Scientist: A tyrosine sits in a loop at the edge of this site, beside helices rich in leucine and alanine. The target is a tetratricopeptide repeat protein from Micrococcaceae.

Its sequence: MYEWASVHDFLGSETEAIPLYRLALDAGLDDRRLPQALIQLASSLRNVGEFEAAIQVLGHVEENDVTGDAHFAFLALALFDAGRPDQALRVALQALAKTLPLYRRAVTGYAAELPPSC

The starting minibinder, 73 residues long: SDAEEIEERIEALVAFAIGGMQGFREFAEEHGPDSPETKARKPVFRERLRKQIEMILSLARELRELREEEHHH

Computed backbone of the complex, before any changes:
């Protein structure tokens, strides 16, 4: 189920991939596969113009060793496409600040000037 | 080092993105958010900001990879 949705997404058939991702999620995925499946579902939702749904799905992503912070990139792009560019920039800056030893305080300060996505 | 160079690029890019956001907000307040002037500028601002966000995310990933390589040292 999940592999078929990934093939459809790879082929650019997102409208067919979305229900397959949802069925795979309903059937249950292990902790390793769950974040990647949510990110791929959100990417497909964003590509078909379902930006708010993509944002909602990305809110359920938990970081793991496989996907790391990748969901923040997808969240920032979905927020941007949803017409929330200030929230998108905040998310991008927050993801960046986690990786910085130098300039972390400055970048965190810039992010705090932007509205949260909730 | 390479990490320091990337961090300097990131700080400059962040400052440009924040300054661009503030500049567009001030322009929209001055001319009205629905004015012809603001509507004409909005697509250019949005396209630039999208590229800046994508660059920020790309550099953050690159910096994370460099830090992980240093910790294997």
């Amino acid at each position: 189920m999940y592999e078929w949705a990934s093939v459809h997404d790879f082929l650019g058939s997102e409208t067919e991939a979305i229900p397959l991702y949802r069925l795979a999620l309903d059937a249950g995925l292990d902790d390793r596969r769950l974040p990647q499946a949510l990110i791929q579902l959100a990417s497909s939702l964003r590509n078909v113009g379902e930006f708010e749904a993509a944002i909602q799905v990305l809110g359920h992503v938990e970081e793991n060793d496989v996907t790391g912070d990748a969901h923040f990139a997808f969240l920032a792009l979905a927020l941007f496409d949803a017409g929330r560019p200030d929230q998108a920039l905040r998310v991008a800056l927050q993801a960046l600040a986690k990786t910085l030893p130098l300039y972390r305080r400055a970048v965190t300060g810039y992010a705090a000037e932007l509205p949260p996505s909730c | 080092s390479d990490a320091e160079e990337i961090e300097e690029r990131i700080e400059a890019l962040v400052a440009f993105a924040i300054g661009g956001m503030q500049g567009f907000r001030e322009f929209a307040e001055e001319h009205g958010p629905d004015s012809p002037e603001t509507k004409a500028r909005k697509p250019v601002f949005r396209e630039r900001l999208r590229k800046q966000i994508e660059m920020i995310l790309s550099l953050a990933r690159e910096l994370r990879e460099l830090r992980e390589e240093e910790h294997h040292h």

Colleague: The binder lays two helices across that surface. Every structure and outcome here reflects a computed picture of the interface, with no laboratory measurement behind it. Each mutant is compared with the reference, the best design so far.

Scientist: What about M to A at position 21 with L to A at position 49? In the binder's first helix, M21 touches target D86; in the second, L49 rests against target F80 and P85.

Colleague: That mutant ranks worse, and no reliable binding arrangement emerges. Two alanines probably leave too little nonpolar bulk to cover this patch, though their effects can't be separated.

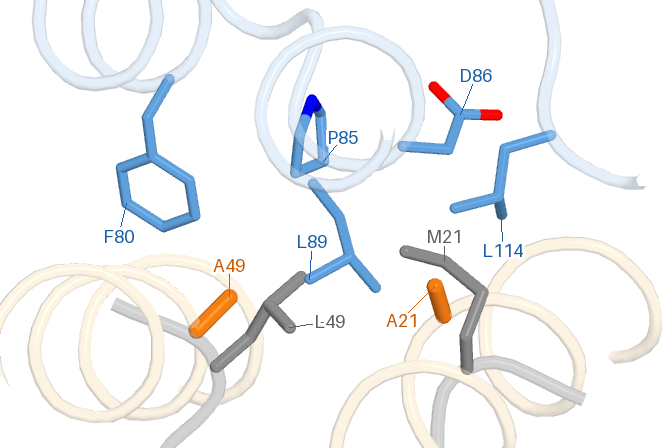
M to A at 21 and L to A at 49, with old side chains gray, new ones orange, and target residues including F80, P85 and D86 blue. Each close-up shows one of several predicted models, with close polar atoms joined by dashes; the discussion ignores those that don't recur across predictions.

Scientist: And E to R at position 7 with R to F at position 46? E7 touches target L100 and Y103, while binder R46 lies against target F80 and hydrogen-bonds to its backbone.

Colleague: Predicted affinity falls, and the binder's placement becomes uncertain. A phenylalanine side chain cannot donate that hydrogen bond, which may matter, but so may the charge reversal.

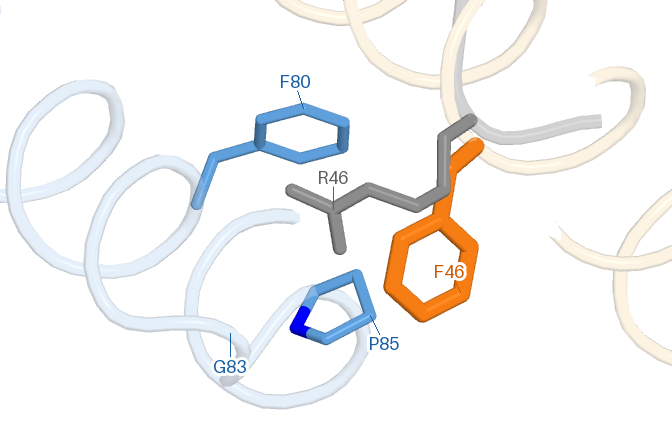
R to F at 46, near target F80, G83 and P85.

Scientist: Take E to A at position 7 alone, shortening the side chain that meets target L100 and Y103.

Colleague: It ranks about the same, so the reference stays. A7 touches target P101, while binder E4 reaches target L102 and binder I10 reaches target L100. These contacts may offset the lost ones.

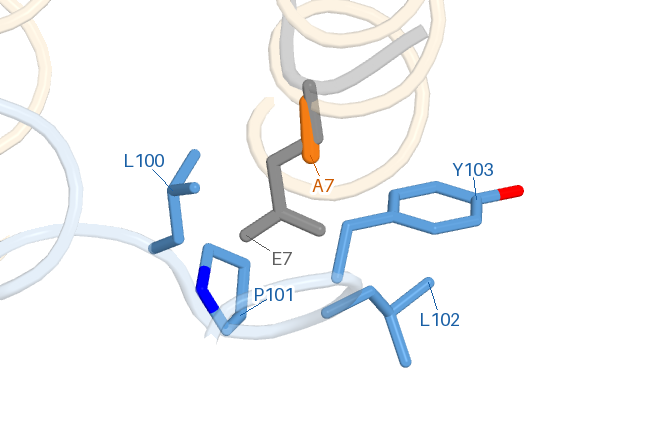
E to A at 7, beside the target loop from L100 to Y103.

Scientist: How about E to M at position 8 with E to I at position 11? Both glutamates lean on target Y103.

Colleague: Predicted affinity is essentially unchanged, and neither mutation is kept. Both new residues still touch Y103, suggesting that its ring accepts polar or nonpolar neighbors here.

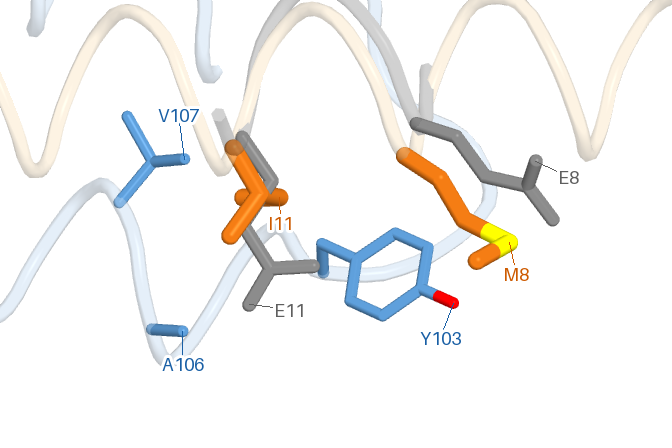
E to M at 8 and E to I at 11, with target Y103, A106 and V107.

Scientist: Consider E to D at position 8, beside target Y103, with R to M at position 50. R50 touches target F80 and forms a salt bridge with D81, although the target's own positive R46 is close.

Colleague: The calculation disfavors the pair and settles on no clear complex. Losing the salt bridge may outweigh any relief from repulsion, but the shorter aspartate could contribute.

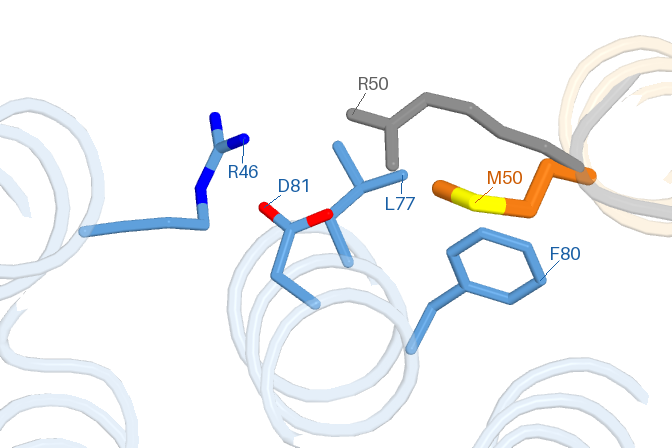
R to M at 50, laid onto the reference pose near target R46, F80 and D81.

Scientist: What happens with E to Q at position 11 and A to E at position 17? The originals contact target Y103 and L89, respectively.

Colleague: This mutant is predicted to bind more weakly, without a dependable pose. I suspect the cost of burying a charge against leucine, since position 11 tolerates isoleucine, but neither mutation appears alone.

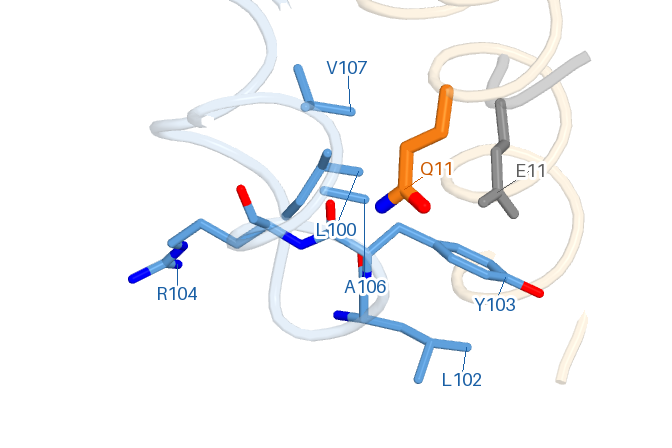
E to Q at 11, laid onto the reference pose near target Y103, R104 and V107.

Scientist: Suppose A to I at position 3 joins E to A at position 7. A3 has no consistent target contact, and E7 meets target L100 and Y103.

Colleague: Predicted affinity rises, and this becomes the reference. I3 and A7 both touch target P101, and binder E4, I10 and L57 gain target L102, L100 and L77, respectively. Since A7 alone is neutral, the gain probably comes from adding isoleucine, which is long enough to reach the nonpolar proline ring.

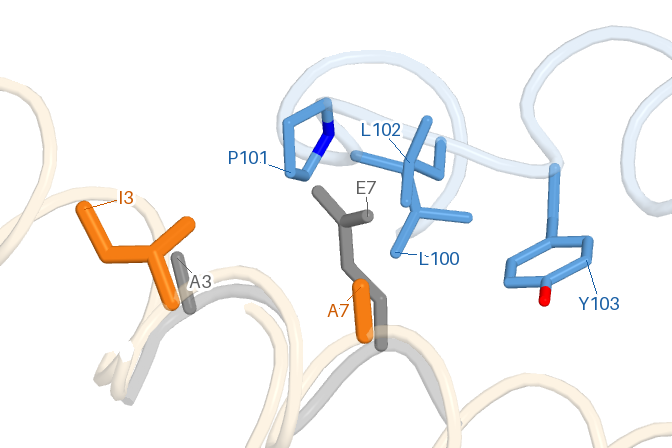
A to I at 3 and E to A at 7, with target L100, P101, L102 and Y103.

Scientist: What about I to G at position 53? This second-helix isoleucine sits against target F80, A88 and L89.

Colleague: It ranks far worse, and the binder cannot be placed with confidence. Glycine probably leaves a hole among those hydrophobic residues and may also loosen the helix.

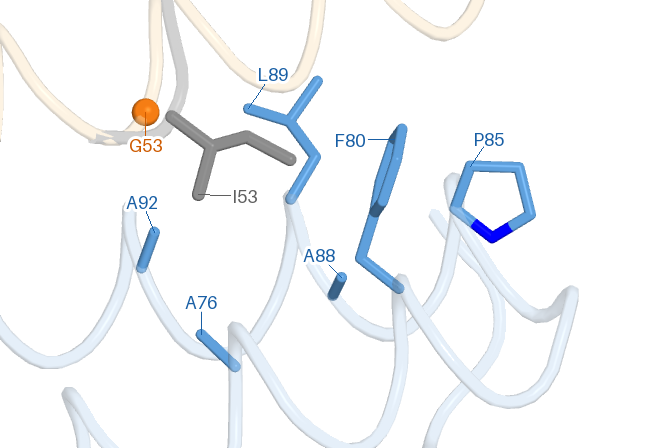
I to G at 53, laid onto the reference pose among target F80, A88 and L89.

Scientist: And A to P at position 15, where the first helix only grazes target Y110?

Colleague: The calculation strongly favors it, so P15 joins the reference. The proline still only grazes Y110, but contacts shift elsewhere. Binder I6 gains target P101, A7 moves from P101 to Y103, and I10 also reaches Y103; binder E4 and E8 lose their loop contacts. Proline often bends a helix and might reseat this one, though its own contact doesn't explain the gain.

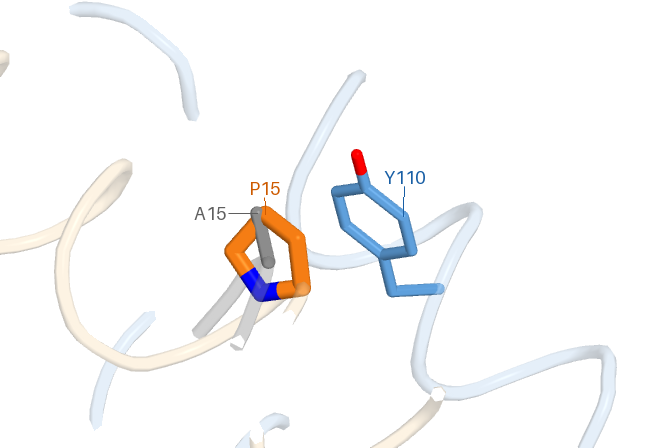
A to P at 15, beside target Y110.

Scientist: Take I to L at position 18 with R to L at position 64. I18 contacts target L89, L93 and Y110, while R64 now just brushes target D69 and T99.

Colleague: Predicted affinity falls sharply. L18 trades target L93 for L114, and L64 rests on target T99. Among other shifts, binder I6 loses target P101 and binder I10 loses Y103. Different branching at 18 or the lost charge at 64 could be disturbing how the helices sit.

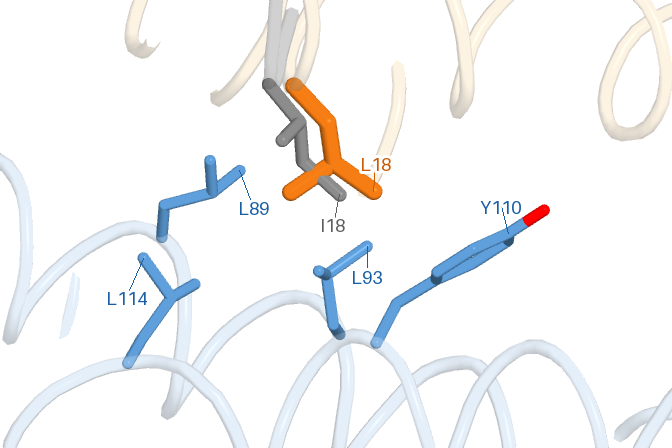
I to L at 18, among target L89, L93, Y110 and L114.

Scientist: How does I to R at position 53 fare, in that cluster of target F80, A88 and L89?

Colleague: It is strongly disfavored by the calculation, with no trustworthy pose. Together with the glycine result, this suggests the position needs nonpolar bulk, which a long, charged side chain supplies poorly.

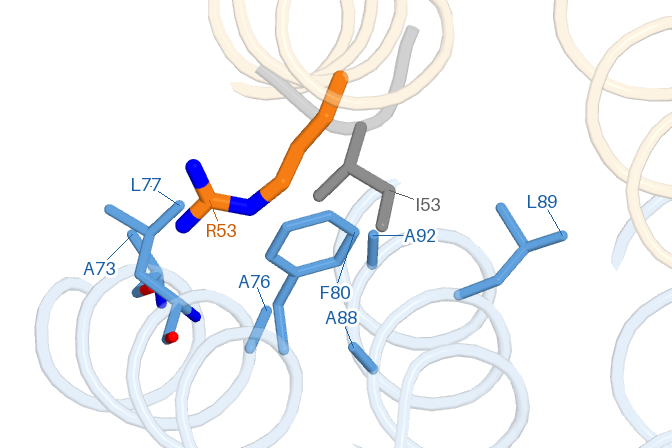
I to R at 53, laid onto the reference pose near target F80, A88 and L89.

Scientist: What of A to S at position 60? That second-helix alanine faces target L96.

Colleague: The mutant is predicted to bind much more weakly. S60 still touches L96, but binder L59 loses it, and binder I6 and I10 lose target P101 and Y103, despite some new contacts elsewhere. A hydroxyl may be costly to strip of water against leucine.

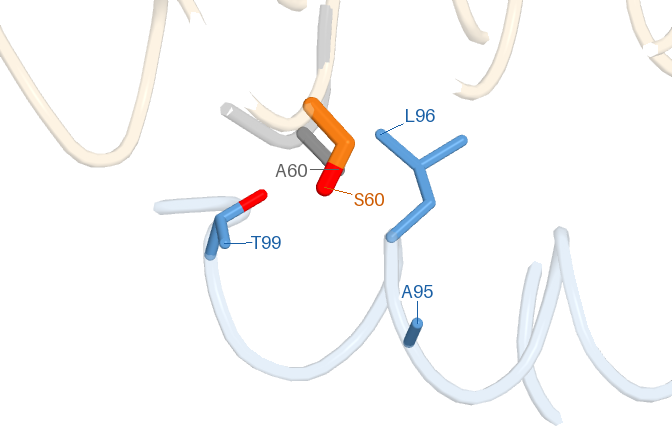
A to S at 60, with target A95, L96 and T99.

Scientist: Consider I to V at position 10 with H to K at position 71. I10 touches target L100, Y103 and V107; H71, near the binder's end, has no regular partner.

Colleague: This ranks better, and both mutations enter the reference. V10 keeps L100 and Y103 but releases V107, while K71 remains unengaged. Binder E11 now touches and hydrogen-bonds to target Y103, and binder L63 gains target L100. The smaller valine may let the loop settle, though the pair doesn't isolate its effect.

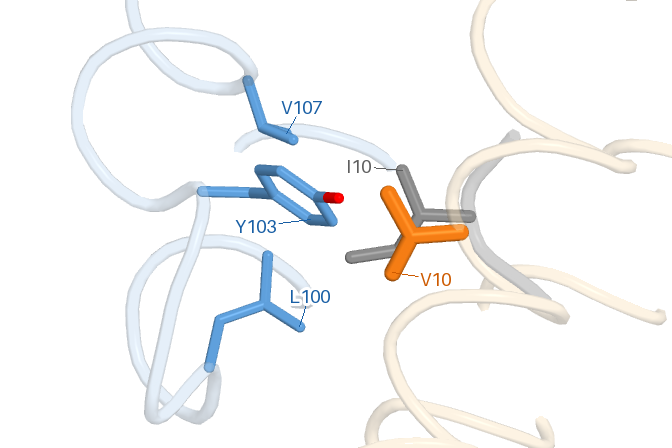
I to V at 10, with target L100, Y103 and V107.

Scientist: And R to Q at position 67, with K back to H at the unengaged position 71? R67 hydrogen-bonds to the backbone of target K98, near the like-charged target R104.

Colleague: The ranking hardly moves, and the reference stays. Q67 bonds to the backbone of target T99 instead, and H71 finds no lasting contact. One backbone hydrogen bond may substitute for another.

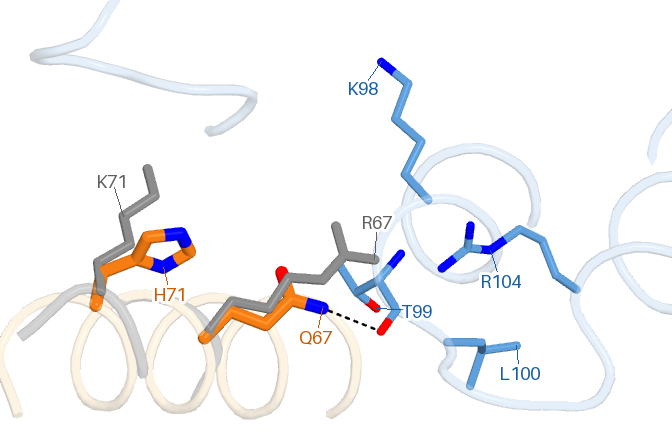
R to Q at 67 and K to H at 71, with target K98, T99 and R104.

Scientist: What about L to P at position 49 with I to L at position 56? L49 covers target F80 and P85, and I56 meets target A92, L93 and L96.

Colleague: The pair ranks far worse, leaving the binding geometry unresolved. Proline may distort the second helix at a contact point, or leucine may fit poorly at 56.

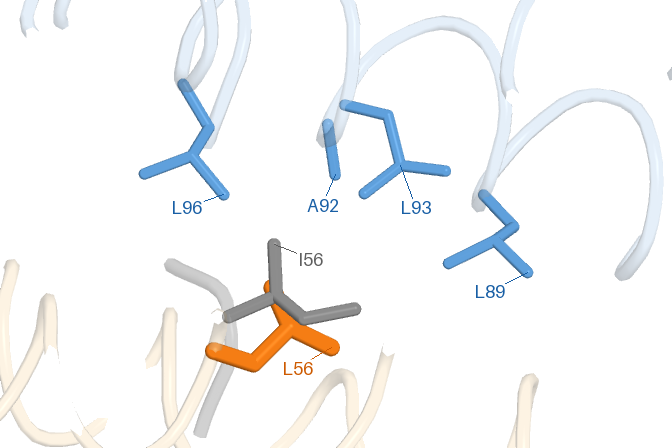
I to L at 56, near target A92, L93 and L96.

Scientist: And V to Y at both positions 10 and 14? V10 touches target L100 and Y103, and V14 touches target L93 and Y110.

Colleague: Predicted affinity falls steeply. Y14 keeps its partners and adds target L96 and V107, but Y10 has no stable contact, and binder I6 and A7 lose target P101 and Y103. The rings may be too bulky for the helix to keep its seat against the loop.

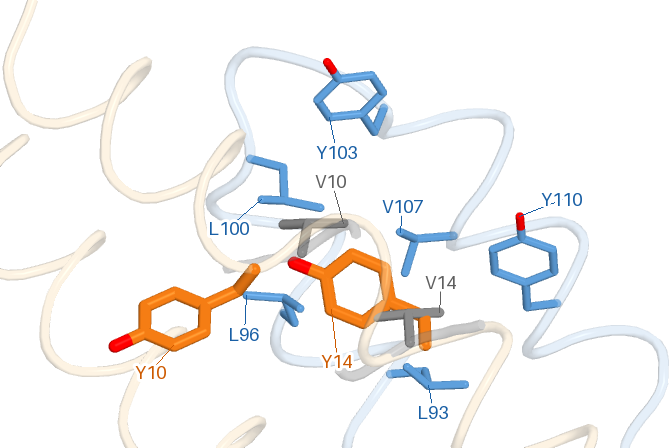
V to Y at 10 and 14, with target L93, L96, Y103 and Y110.

Scientist: Which design is best overall?

Colleague: The one carrying I3, A7, V10, P15 and K71. It is predicted to bind far more tightly than the start, with a confidently modelled interface.

Its sequence: SDIEEIAERVEALVPFAIGGMQGFREFAEEHGPDSPETKARKPVFRERLRKQIEMILSLARELRELREEEKHH

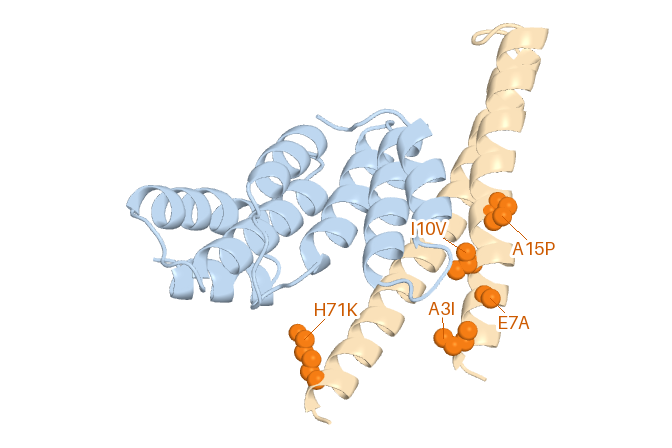
The final complex, with the target pale blue, the binder pale orange, and side chains that differ from the start as orange spheres.

Scientist: So what does this target want from a binder?

Colleague: The predictions favor a closely fitted hydrophobic face. On the first helix, that means isoleucine at 3 reaching target P101, compact residues at 7 and 10 beside target Y103, and V14, A17 and I18 over target L89, L93 and Y110. Proline is favored at the peripheral position 15.

On the second helix, they favor nonpolar bulk at 49, 53 and 56 across the target's F80 to L96 stretch, and alanine at 60. Binder E11, R46, R50 and R67 supply the surrounding hydrogen bonds and salt bridge, though 11 and 67 tolerate substitution.

The predictions argue against glycine or arginine at 53 and serine at 60. Less certainly, because the mutations come in pairs, they also discourage charge at 17, proline at 49, large rings at 10 and 14, and removing the binder's arginines beside target F80.